The target was a DUF177 domain-containing protein from Kiritimatiella glycovorans, and the sequence used may represent just one domain of it.

Target sequence: MIAVLTRIPERGVRVEGEEPPGVLELEEDPIAREESPVRWELELQLVSRELVVRGSVSAGVRLRCARCGDFFSTTLQDSSFLRGYPVDEGIAEVDITPDLREALLLNLEAYSLCRPECRGICPQCGKNLNEGPCGCRPEEGPGPWDELDNLNL

The site consisted mostly of loops, with a few strand residues and two short helical stretches, and it mixed hydrophobic and charged side chains. The starting binder was an 84-residue minibinder with three helices, which could not be placed reliably on the target.

Starting sequence: NRIEYRKRRARKQLRQFKEYVKDMPPYPNPHTFPFQLEYAYFLLKRFKRIIDVDDEKMKEVIEKMEKRLELIKRPFREFKRRRQ

Computed backbone of the complex, before any changes:
């Protein structure tokens, strides 16, 4: 999204559109994938020496569930997007795209589940427990992770 | 205030990282550990996007998170060798 300052009337303008693919920079991410284009609905207004941009931005993504590892679809959204850009003499354009990307990625939950009741994967056989029980018995005794807590970090 | 929002998100993601590493099964296994490790690095990547990586205090936090992940790898390689 590039705002061309000469195209912004005194009272402001409302614009909407889509970004080309790849704006979220998720191409090689094994956990998160872009699924639908970044869409935005923005109001642009020049106030004194500042471009004020406000509105909403959204995108569809696929995420791997933190517990079972299956992909599921979800929507990233920021409905309270608000940014100010200094517009000194000689500035003709302002690129909003990096801030749209940041706003969406800040709302990406770092510990995302396909559903709140996700049962995950059996650690012994690898079965997705949401599909039914596997009959494996729990392992007993101290785990190797307990020894990691004794390391001086 | 955007700085306060970023600080709250960073604190939440650090907590989620600690919980995720703690919730790993007590015995690593070949079915789940590769994914769990990959997800832990995803959480670290998310944390780096929120903070100012040039902040020395934040650099120190990132180094501790990275060291924690490296320490997790060692028992898995030893466990896999024994279990075949």
């Amino acid at each position: 999204m590039i705002a061309v300052l000469t195209r912004i009337p005194e009272r402001g303008v409302r614009v909407e559109g889509e970004e080309p693919p790849g704006v979220l920079e998720l191409e090689e991410d094994p956990i998160a994938r872009e699924e639908s284009p970044v869409r935005w609905e923005l109001e642009l207004q020049l106030v004194s020496r500042e471009l004020v941009v406000r509105g909403s931005v959204s995108a569809g993504v696929r995420l791997r569930c933190a517990r079972c590892g299956d992909f599921f679809s979800t929507t990233l959204q920021d409905s309270s997007f608000l940014r100010g850009y200094p517009v000194d003499e000689g500035i003709a354009e302002v690129d909003i795209t990096p801030d749209l990307r940041e706003a969406l990625l800040l709302n990406l939950e770092a510990y995302s589940l396909c559903r709140p009741e996700c049962r995950g994967i059996c650690p012994q056989c690898g079965k997705n427990l949401n599909e039914g029980p596997c009959g494996c018995r729990p392992e007993e005794g101290p785990g190797p992770w307990d020894e990691l807590d004794n390391l001086n970090l | 205030n955007r700085i306060e929002y970023r600080k709250r998100r960073a604190r939440k993601q650090l907590r989620q990282f600690k919980e995720y590493v703690k919730d790993m099964p007590p015995y690593p296994n070949p079915h789940t550990f590769p994914f769990q490790l990959e997800y832990a690095y995803f959480l670290l990547k998310r944390f780096k996007r929120i903070i100012d990586v040039d902040d020395e205090k934040m650099k120190e936090v990132i180094e501790k998170m990275e060291k924690r992940l490296e320490l997790i790898k060692r028992p898995f390689r030893e466990f896999k060798r024994r279990r075949q």

All structures and binding outcomes described here were predicted by computation, and none was measured in an experiment. Each trial was made from, and compared with, the best design up to that point, called the parent.

## Trial 1: H31M, F35D, R83Q

H31M, F35D and R83Q together ranked worse and were dropped. They removed rings from the binder's first connecting loop and helix 2, and a positive charge from helix 3. Neither design had a dependable pose, so contacts could not explain the result.

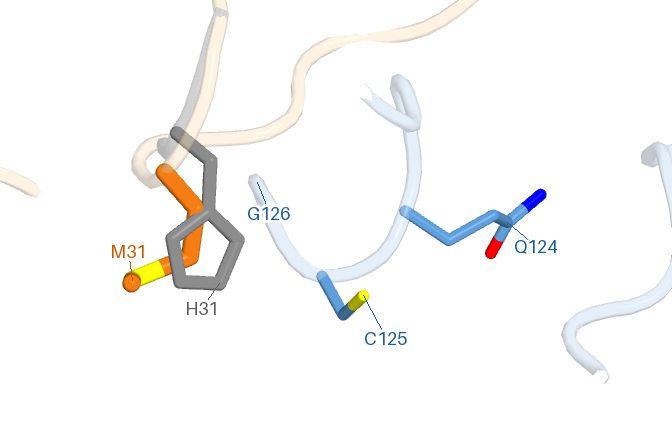
H31M near target Gln124, Cys125 and Gly126, with the old side chain in gray, the new one in orange and target residues in blue. These views use one predicted model apiece and draw its polar contacts as dashes; the description keeps to bonds found in a majority of the models.

## Trial 2: Y20F, E38K, R83K

With Y20F, E38K and R83K, predicted affinity fell, and the parent stayed. Helix 1 lost a hydroxyl, a charge was reversed in helix 2, and helix 3 swapped one basic residue for another. The binder's placement remained uncertain.

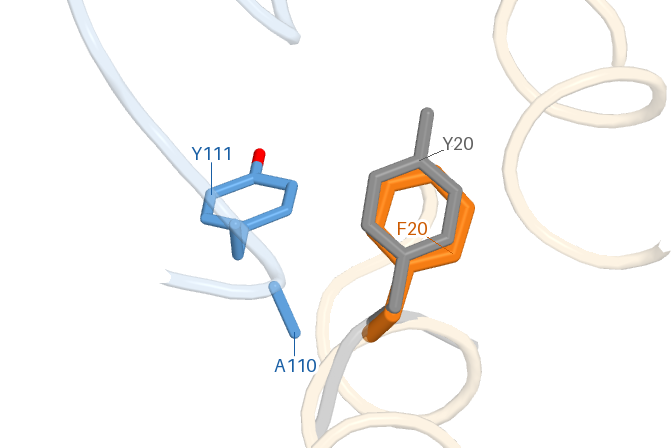
Y20F beside target Ala110 and Tyr111, with the old binder laid onto the new pose.

## Trial 3: K12L, Y39N

K12L and Y39N left the ranking about the same and were not kept. Helix 1 traded a charge for a hydrophobic group and helix 2 a ring for a small amide, with no clear binding mode emerging.

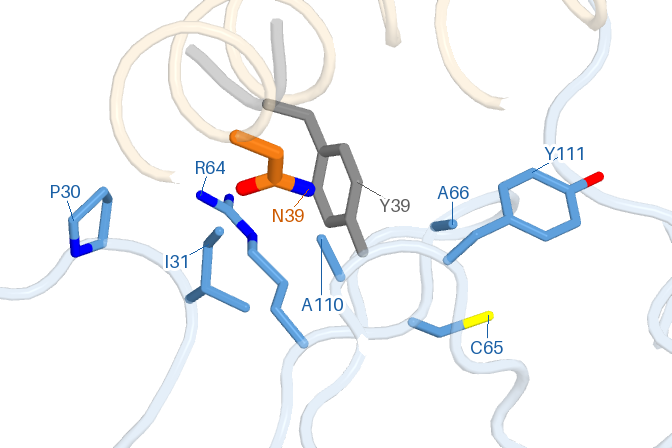
Y39N among target Ile31, Arg64, Ala66 and Ala110.

## Trial 4: R9I, M24Y

The pair R9I and M24Y was computed to be unfavorable and was discarded. A branched hydrophobic residue in helix 1 and an aromatic one in the following loop left the pose unresolved.

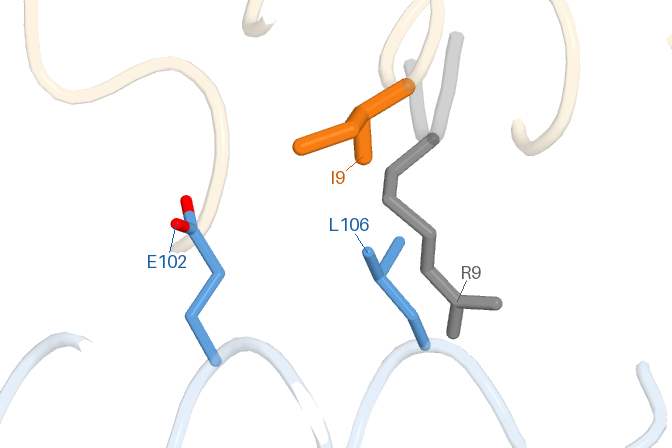
R9I near target Glu102 and Leu106, with the old binder superimposed on the new pose.

## Trial 5: R2K, E38R, L71M

R2K, E38R and L71M ranked worse, leaving the parent in place. As in trial 2, binder Glu38 became basic, but accompanying substitutions and an uncertain pose again prevented blaming that reversal.

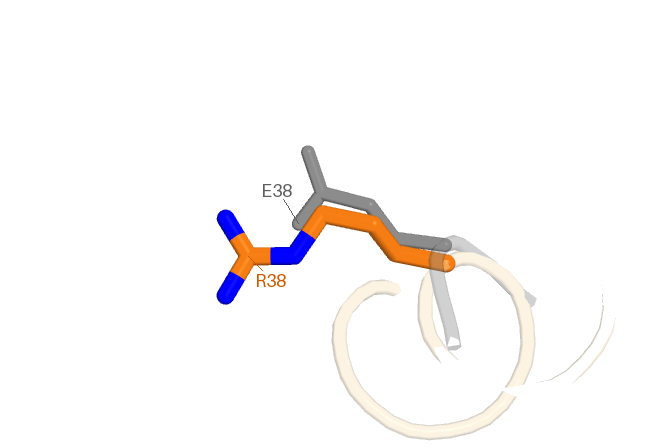
E38R with the old binder laid onto the new pose and no target residue close enough to draw.

## Trial 6: Y5F, Q13Y

Predicted affinity fell with Y5F and Q13Y, and neither was retained. Helix 1 lost a hydroxyl at one position and exchanged an amide for a bulky ring at the other, without any trustworthy contacts to interpret.

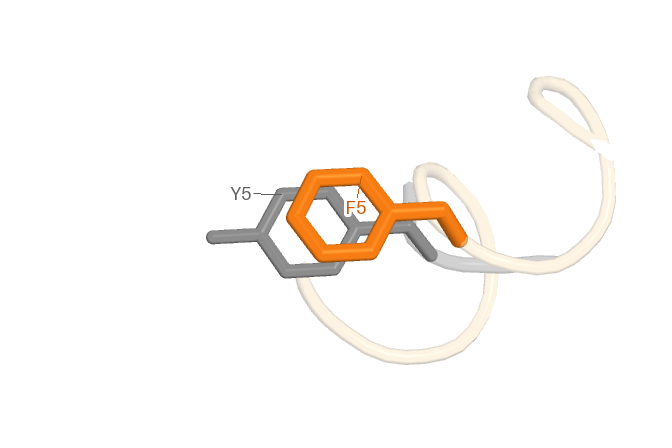
Y5F with the old binder overlaid on the new pose and no target residue within drawing range.

## Trial 7: Y20L, E38Q

Y20L with E38Q was computed to be unfavorable and was set aside. Removing a ring from helix 1 and a negative charge from helix 2 still gave no settled placement.

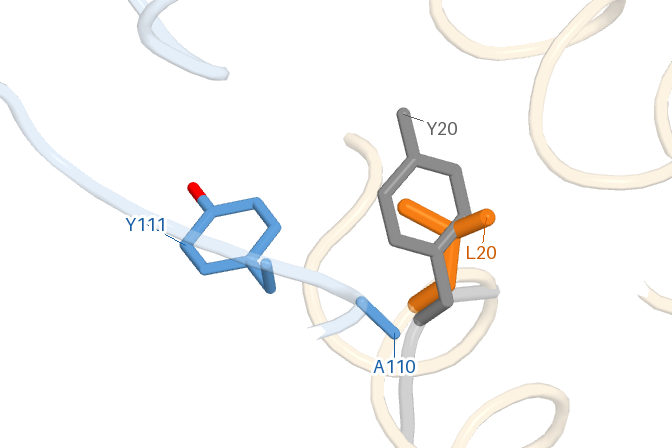
Y20L beside target Ala110 and Tyr111, with the old binder laid onto the new pose.

## Trial 8: Q13H, K45P

Q13H and K45P ranked worse, so the starting design remained the parent. Histidine replaced an amide in helix 1, and proline may have disrupted helix 2, though the pose was too uncertain to support an interface explanation.

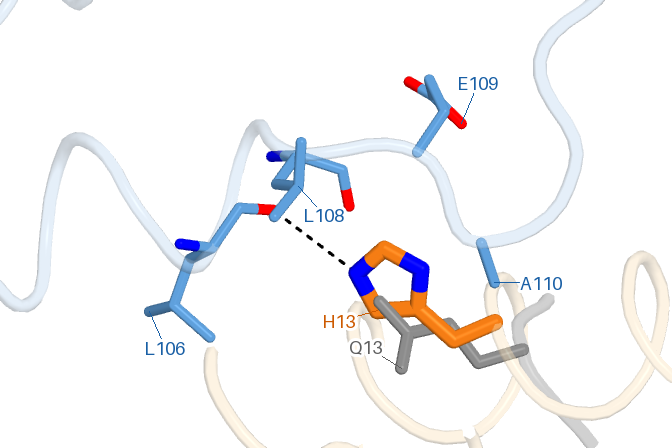
Q13H near target Leu106, Leu108, Glu109 and Ala110.

## Trial 9: L43F

L43F ranked better and became the parent. The binder now took a credible pose, in which Phe43 of helix 2 rested against target Ala110. Alanine's small side chain leaves room for a broad ring, so phenylalanine plausibly filled space that leucine could not.

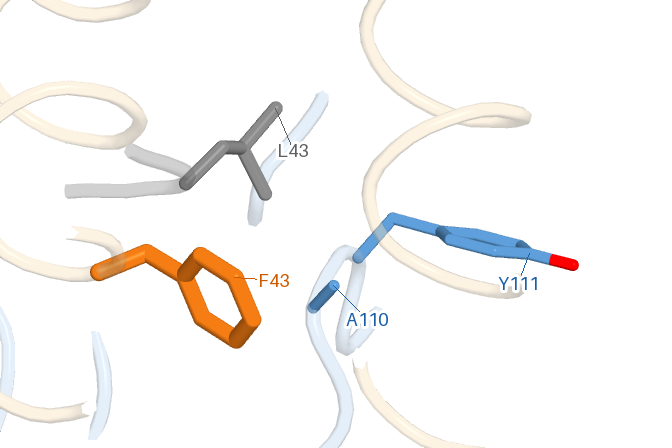
L43F beside target Ala110 and Tyr111.

## Trial 10: Y5W, Y20F, H31Y

With Y5W, Y20F and H31Y, predicted affinity rose sharply, and all three were carried forward. Binder Tyr5 had only grazed target Asp78 and Ser80, whereas Trp5, in a shifted pose, lay against Ala103 and Leu106, a hydrophobic patch suited to a large ring.

Binder Phe20 kept its predecessor's packing on target Ala66 and Tyr111. Binder Tyr31 still covered target Pro123 through Gly126, though without histidine's hydrogen bond to the Gln124 backbone. Elsewhere, binder Gln16 gained packing on target Ala110, Asp23 formed a salt bridge to target Arg67, and Arg6 no longer sat near the like-charged target Arg83. No single substitution could be credited.

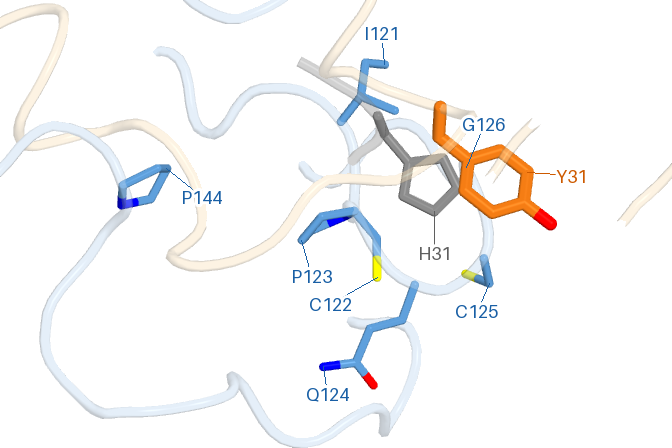
H31Y beside target Ile121 through Gly126 and Pro144.

## Trial 11: Q16I, F35M

Q16I and F35M were computed to be unfavorable and were dropped. In helix 1, binder Gln16 had packed against target Glu109 and Ala110 and hydrogen-bonded to the Ala110 backbone. Isoleucine, with no polar group, touched Tyr111 instead. In helix 2, Met35 kept contact with target Arg64 and Ala66 but lost Gly69. The pose moved, and binder Gln13 lost its bonds to the target backbone at Leu105 and Leu108. Either substitution could have been responsible.

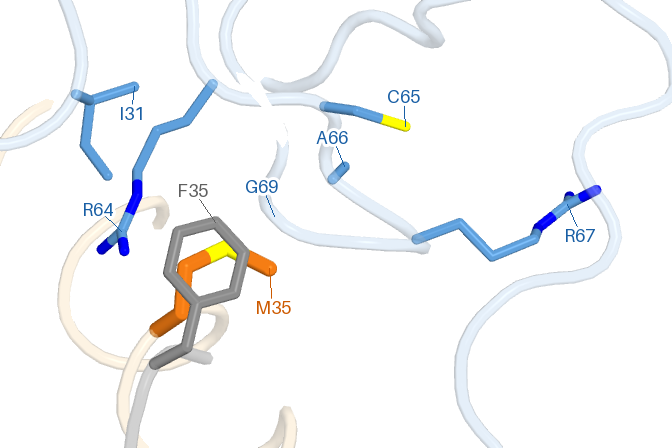
F35M near target Arg64, Ala66 and Gly69.

## Trial 12: R2Y, R9K

R2Y and R9K, both in helix 1, ranked better and were adopted. Binder Arg2 had placed a positive charge beside target Arg83. Tyr2 kept the packing there and added a hydrogen bond to target Glu102. Binder Lys9, like the arginine before it, touched target Leu106 and bonded to Asn107. Relief of repulsion was a plausible explanation, although R2Y was not tested alone.

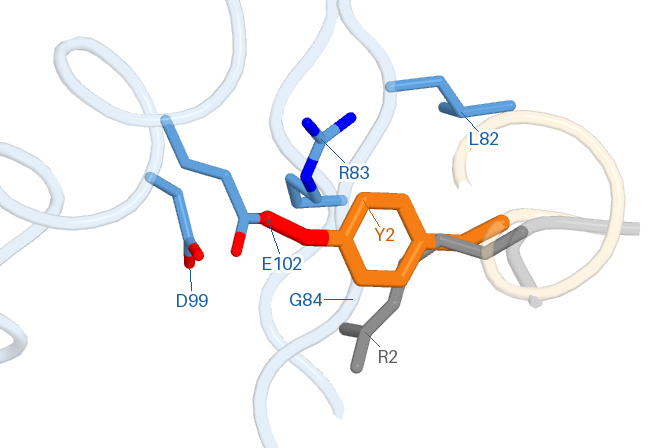
R2Y near target Arg83, Asp99 and Glu102.

## Trial 13: Y39Q

Y39Q made predicted affinity fall steeply and was rejected. From helix 2, binder Tyr39 had spanned target Ile31, Ala66 and Ala110 and hydrogen-bonded to the Ala110 backbone. Glutamine retained the first two contacts but bonded to the target's Arg64 backbone instead. The pose shifted, and binder Gln16 also lost its hold on Ala110.

Tyrosine's reach and hydroxyl probably anchored this arrangement. Its replacement in trial 3 had come with little change, but that parent had no defined pose to lose.

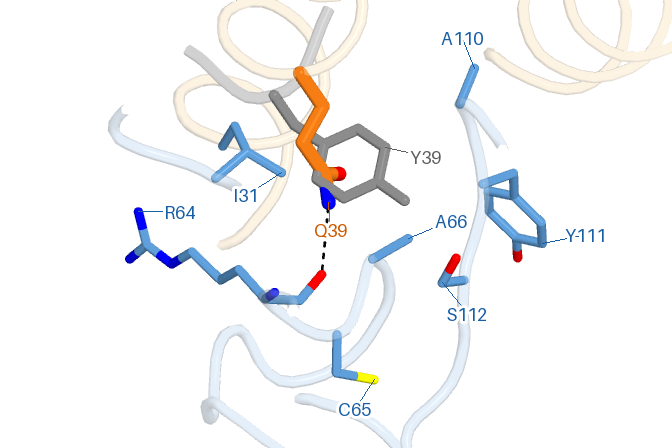
Y39Q among target Ile31, Arg64, Ala66 and Ala110.

## Trial 14: L71E, P75F

L71E and P75F were computed to be favorable and entered the parent. Neither helix 3 position had touched the target consistently. Phe75 still did not, and Glu71 sat near the like-charged target Glu147, so their own contacts did not explain the gain.

Removing proline may have steadied the helix and adjusted the fold. In the binder's loop, Pro26 gained packing on target Glu139 and Glu140, and Tyr27 bonded to the Glu140 backbone.

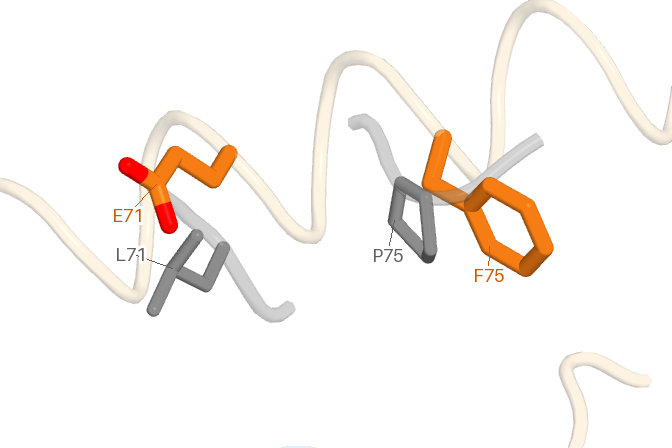
P75F and L71E with the old binder laid onto the new pose and no target residue near enough to show.

## Trial 15: Q16N, V53L

Q16N with V53L ranked far worse and was discarded. Binder Asn16, one methylene shorter than glutamine, hydrogen-bonded to target Glu109 but lost both the packing and the backbone bond at Ala110. Binder Trp5 also left target Leu106. Loop position 53 made no lasting target contact in either form, which pointed to the shorter amide as the likelier cause.

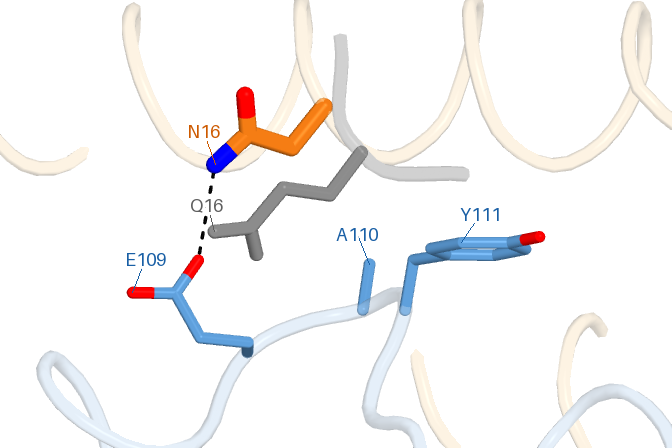
Q16N beside target Glu109, Ala110 and Tyr111.

## Trial 16: Y39Q, I50L, M58Q

Y39Q, I50L and M58Q were computed to be strongly unfavorable, and the parent stood. Binder Gln39 again bonded to the target's Arg64 backbone, this time losing Ala66 as well as Ala110 as the pose moved. In helix 2, Leu50 reached target Glu102 and Leu105 in addition to Leu106, while position 58 in helix 3 made no regular contact. Given trial 13, losing tyrosine was probably enough to explain the result.

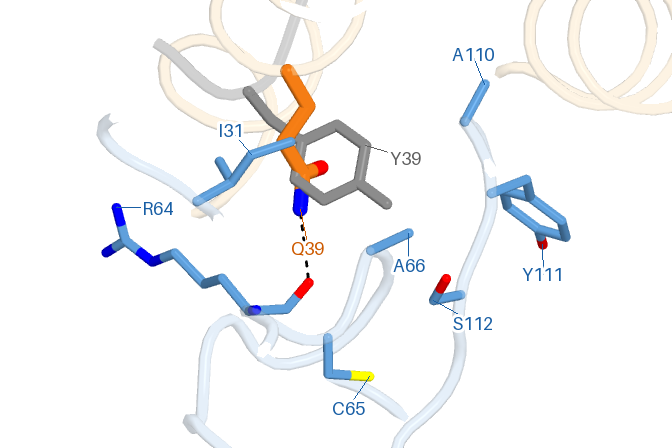
Y39Q with target Ile31, Arg64, Ala66 and Ala110 around it.

## Trial 17: R6K

R6K left predicted affinity essentially unchanged, and arginine was retained. Both side chains packed from helix 1 against target Glu102 and Leu106 and formed a salt bridge with Glu102, suggesting that either long, positive residue would serve.

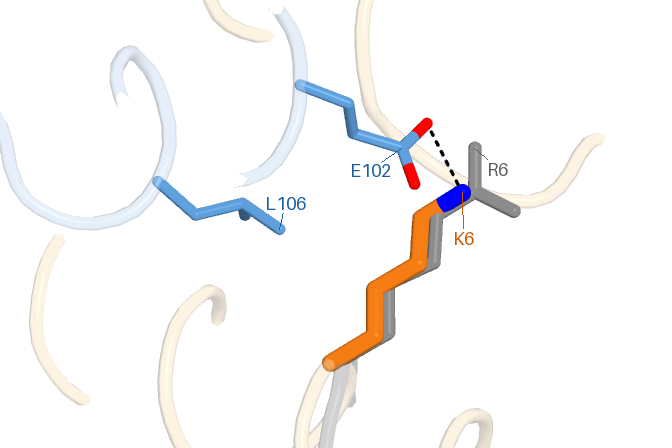
R6K beside target Glu102 and Leu106.

## Trial 18: Q16N, K18R

Predicted affinity fell sharply with Q16N and K18R, and neither was kept. Binder Asn16 only brushed target Glu109 and Ala110, while position 18, also in helix 1, moved from target Asp149 to Leu153. As in trial 15, binder Trp5 lost target Leu106 and Gln13 lost its bond to the target's Leu105 backbone, suggesting a disturbance along the helix.

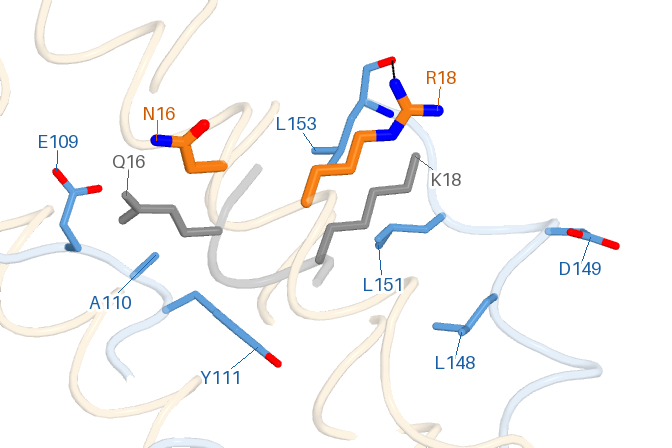
K18R and Q16N with target Glu109, Ala110, Asp149 and Leu153.

## Trial 19: Q16N, F42V

Q16N and F42V ranked far worse and were dropped. Here binder Asn16 did bond to the target's Ala110 backbone, as well as to Glu109 and the Tyr111 backbone, but it no longer packed against Ala110. In helix 2, the smaller Val42 kept target Pro30 and Ile31 but lost Asp29.

A missing hydrogen bond therefore could not explain every result at position 16. Reduced packing on Ala110 was common to them all, though each variant carried a second substitution.

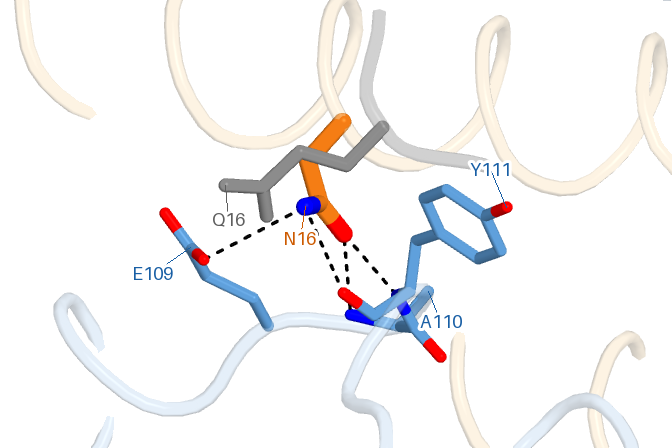
Q16N next to target Glu109, Ala110 and Tyr111.

## The resulting design

The best design came from trial 14 and carried R2Y, Y5W, R9K, Y20F, H31Y, L43F, L71E and P75F. It ranked far better than the start, with a confidently predicted interface.

Final sequence: NYIEWRKRKARKQLRQFKEFVKDMPPYPNPYTFPFQLEYAYFFLKRFKRIIDVDDEKMKEVIEKMEKRLEEIKRFFREFKRRRQ

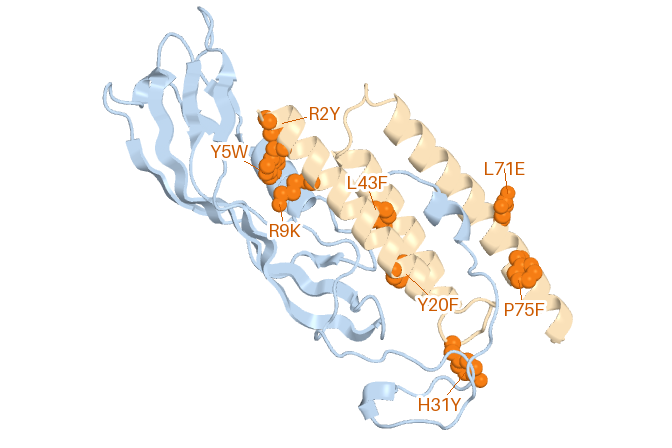
The whole final complex, with the target in pale blue, the binder in pale orange and side chains that differ from the start as orange spheres.

The predictions favored a binder that closely surrounded target Ala110, using phenylalanine at 43, tyrosine at 39 and glutamine at 16 to combine packing with hydrogen bonds to the backbone. Single substitutions supported the first two choices, while the third rested on combinations. Nearby, binder Phe20 and Phe35 covered target Ala66, and binder Phe42 lay on target Pro30 and Ile31.

Around target Glu102 and Leu106, the favored pattern was a neutral aromatic residue at binder position 2, a large ring at 5, long basic side chains at 6 and 9, and a backbone-bonding amide at 13. Elsewhere, binder Tyr31 covered the target loop at Gln124, and binder Val21, Met24, Leu69 and Ile72 offered a hydrophobic surface to target Trp145, although those four contacts were not individually tested.

The predictions argued most strongly against replacing binder Tyr39 with glutamine or shortening Gln16. More tentatively, they discouraged removing the rings at 35 and 42 or placing a positive charge beside target Arg83.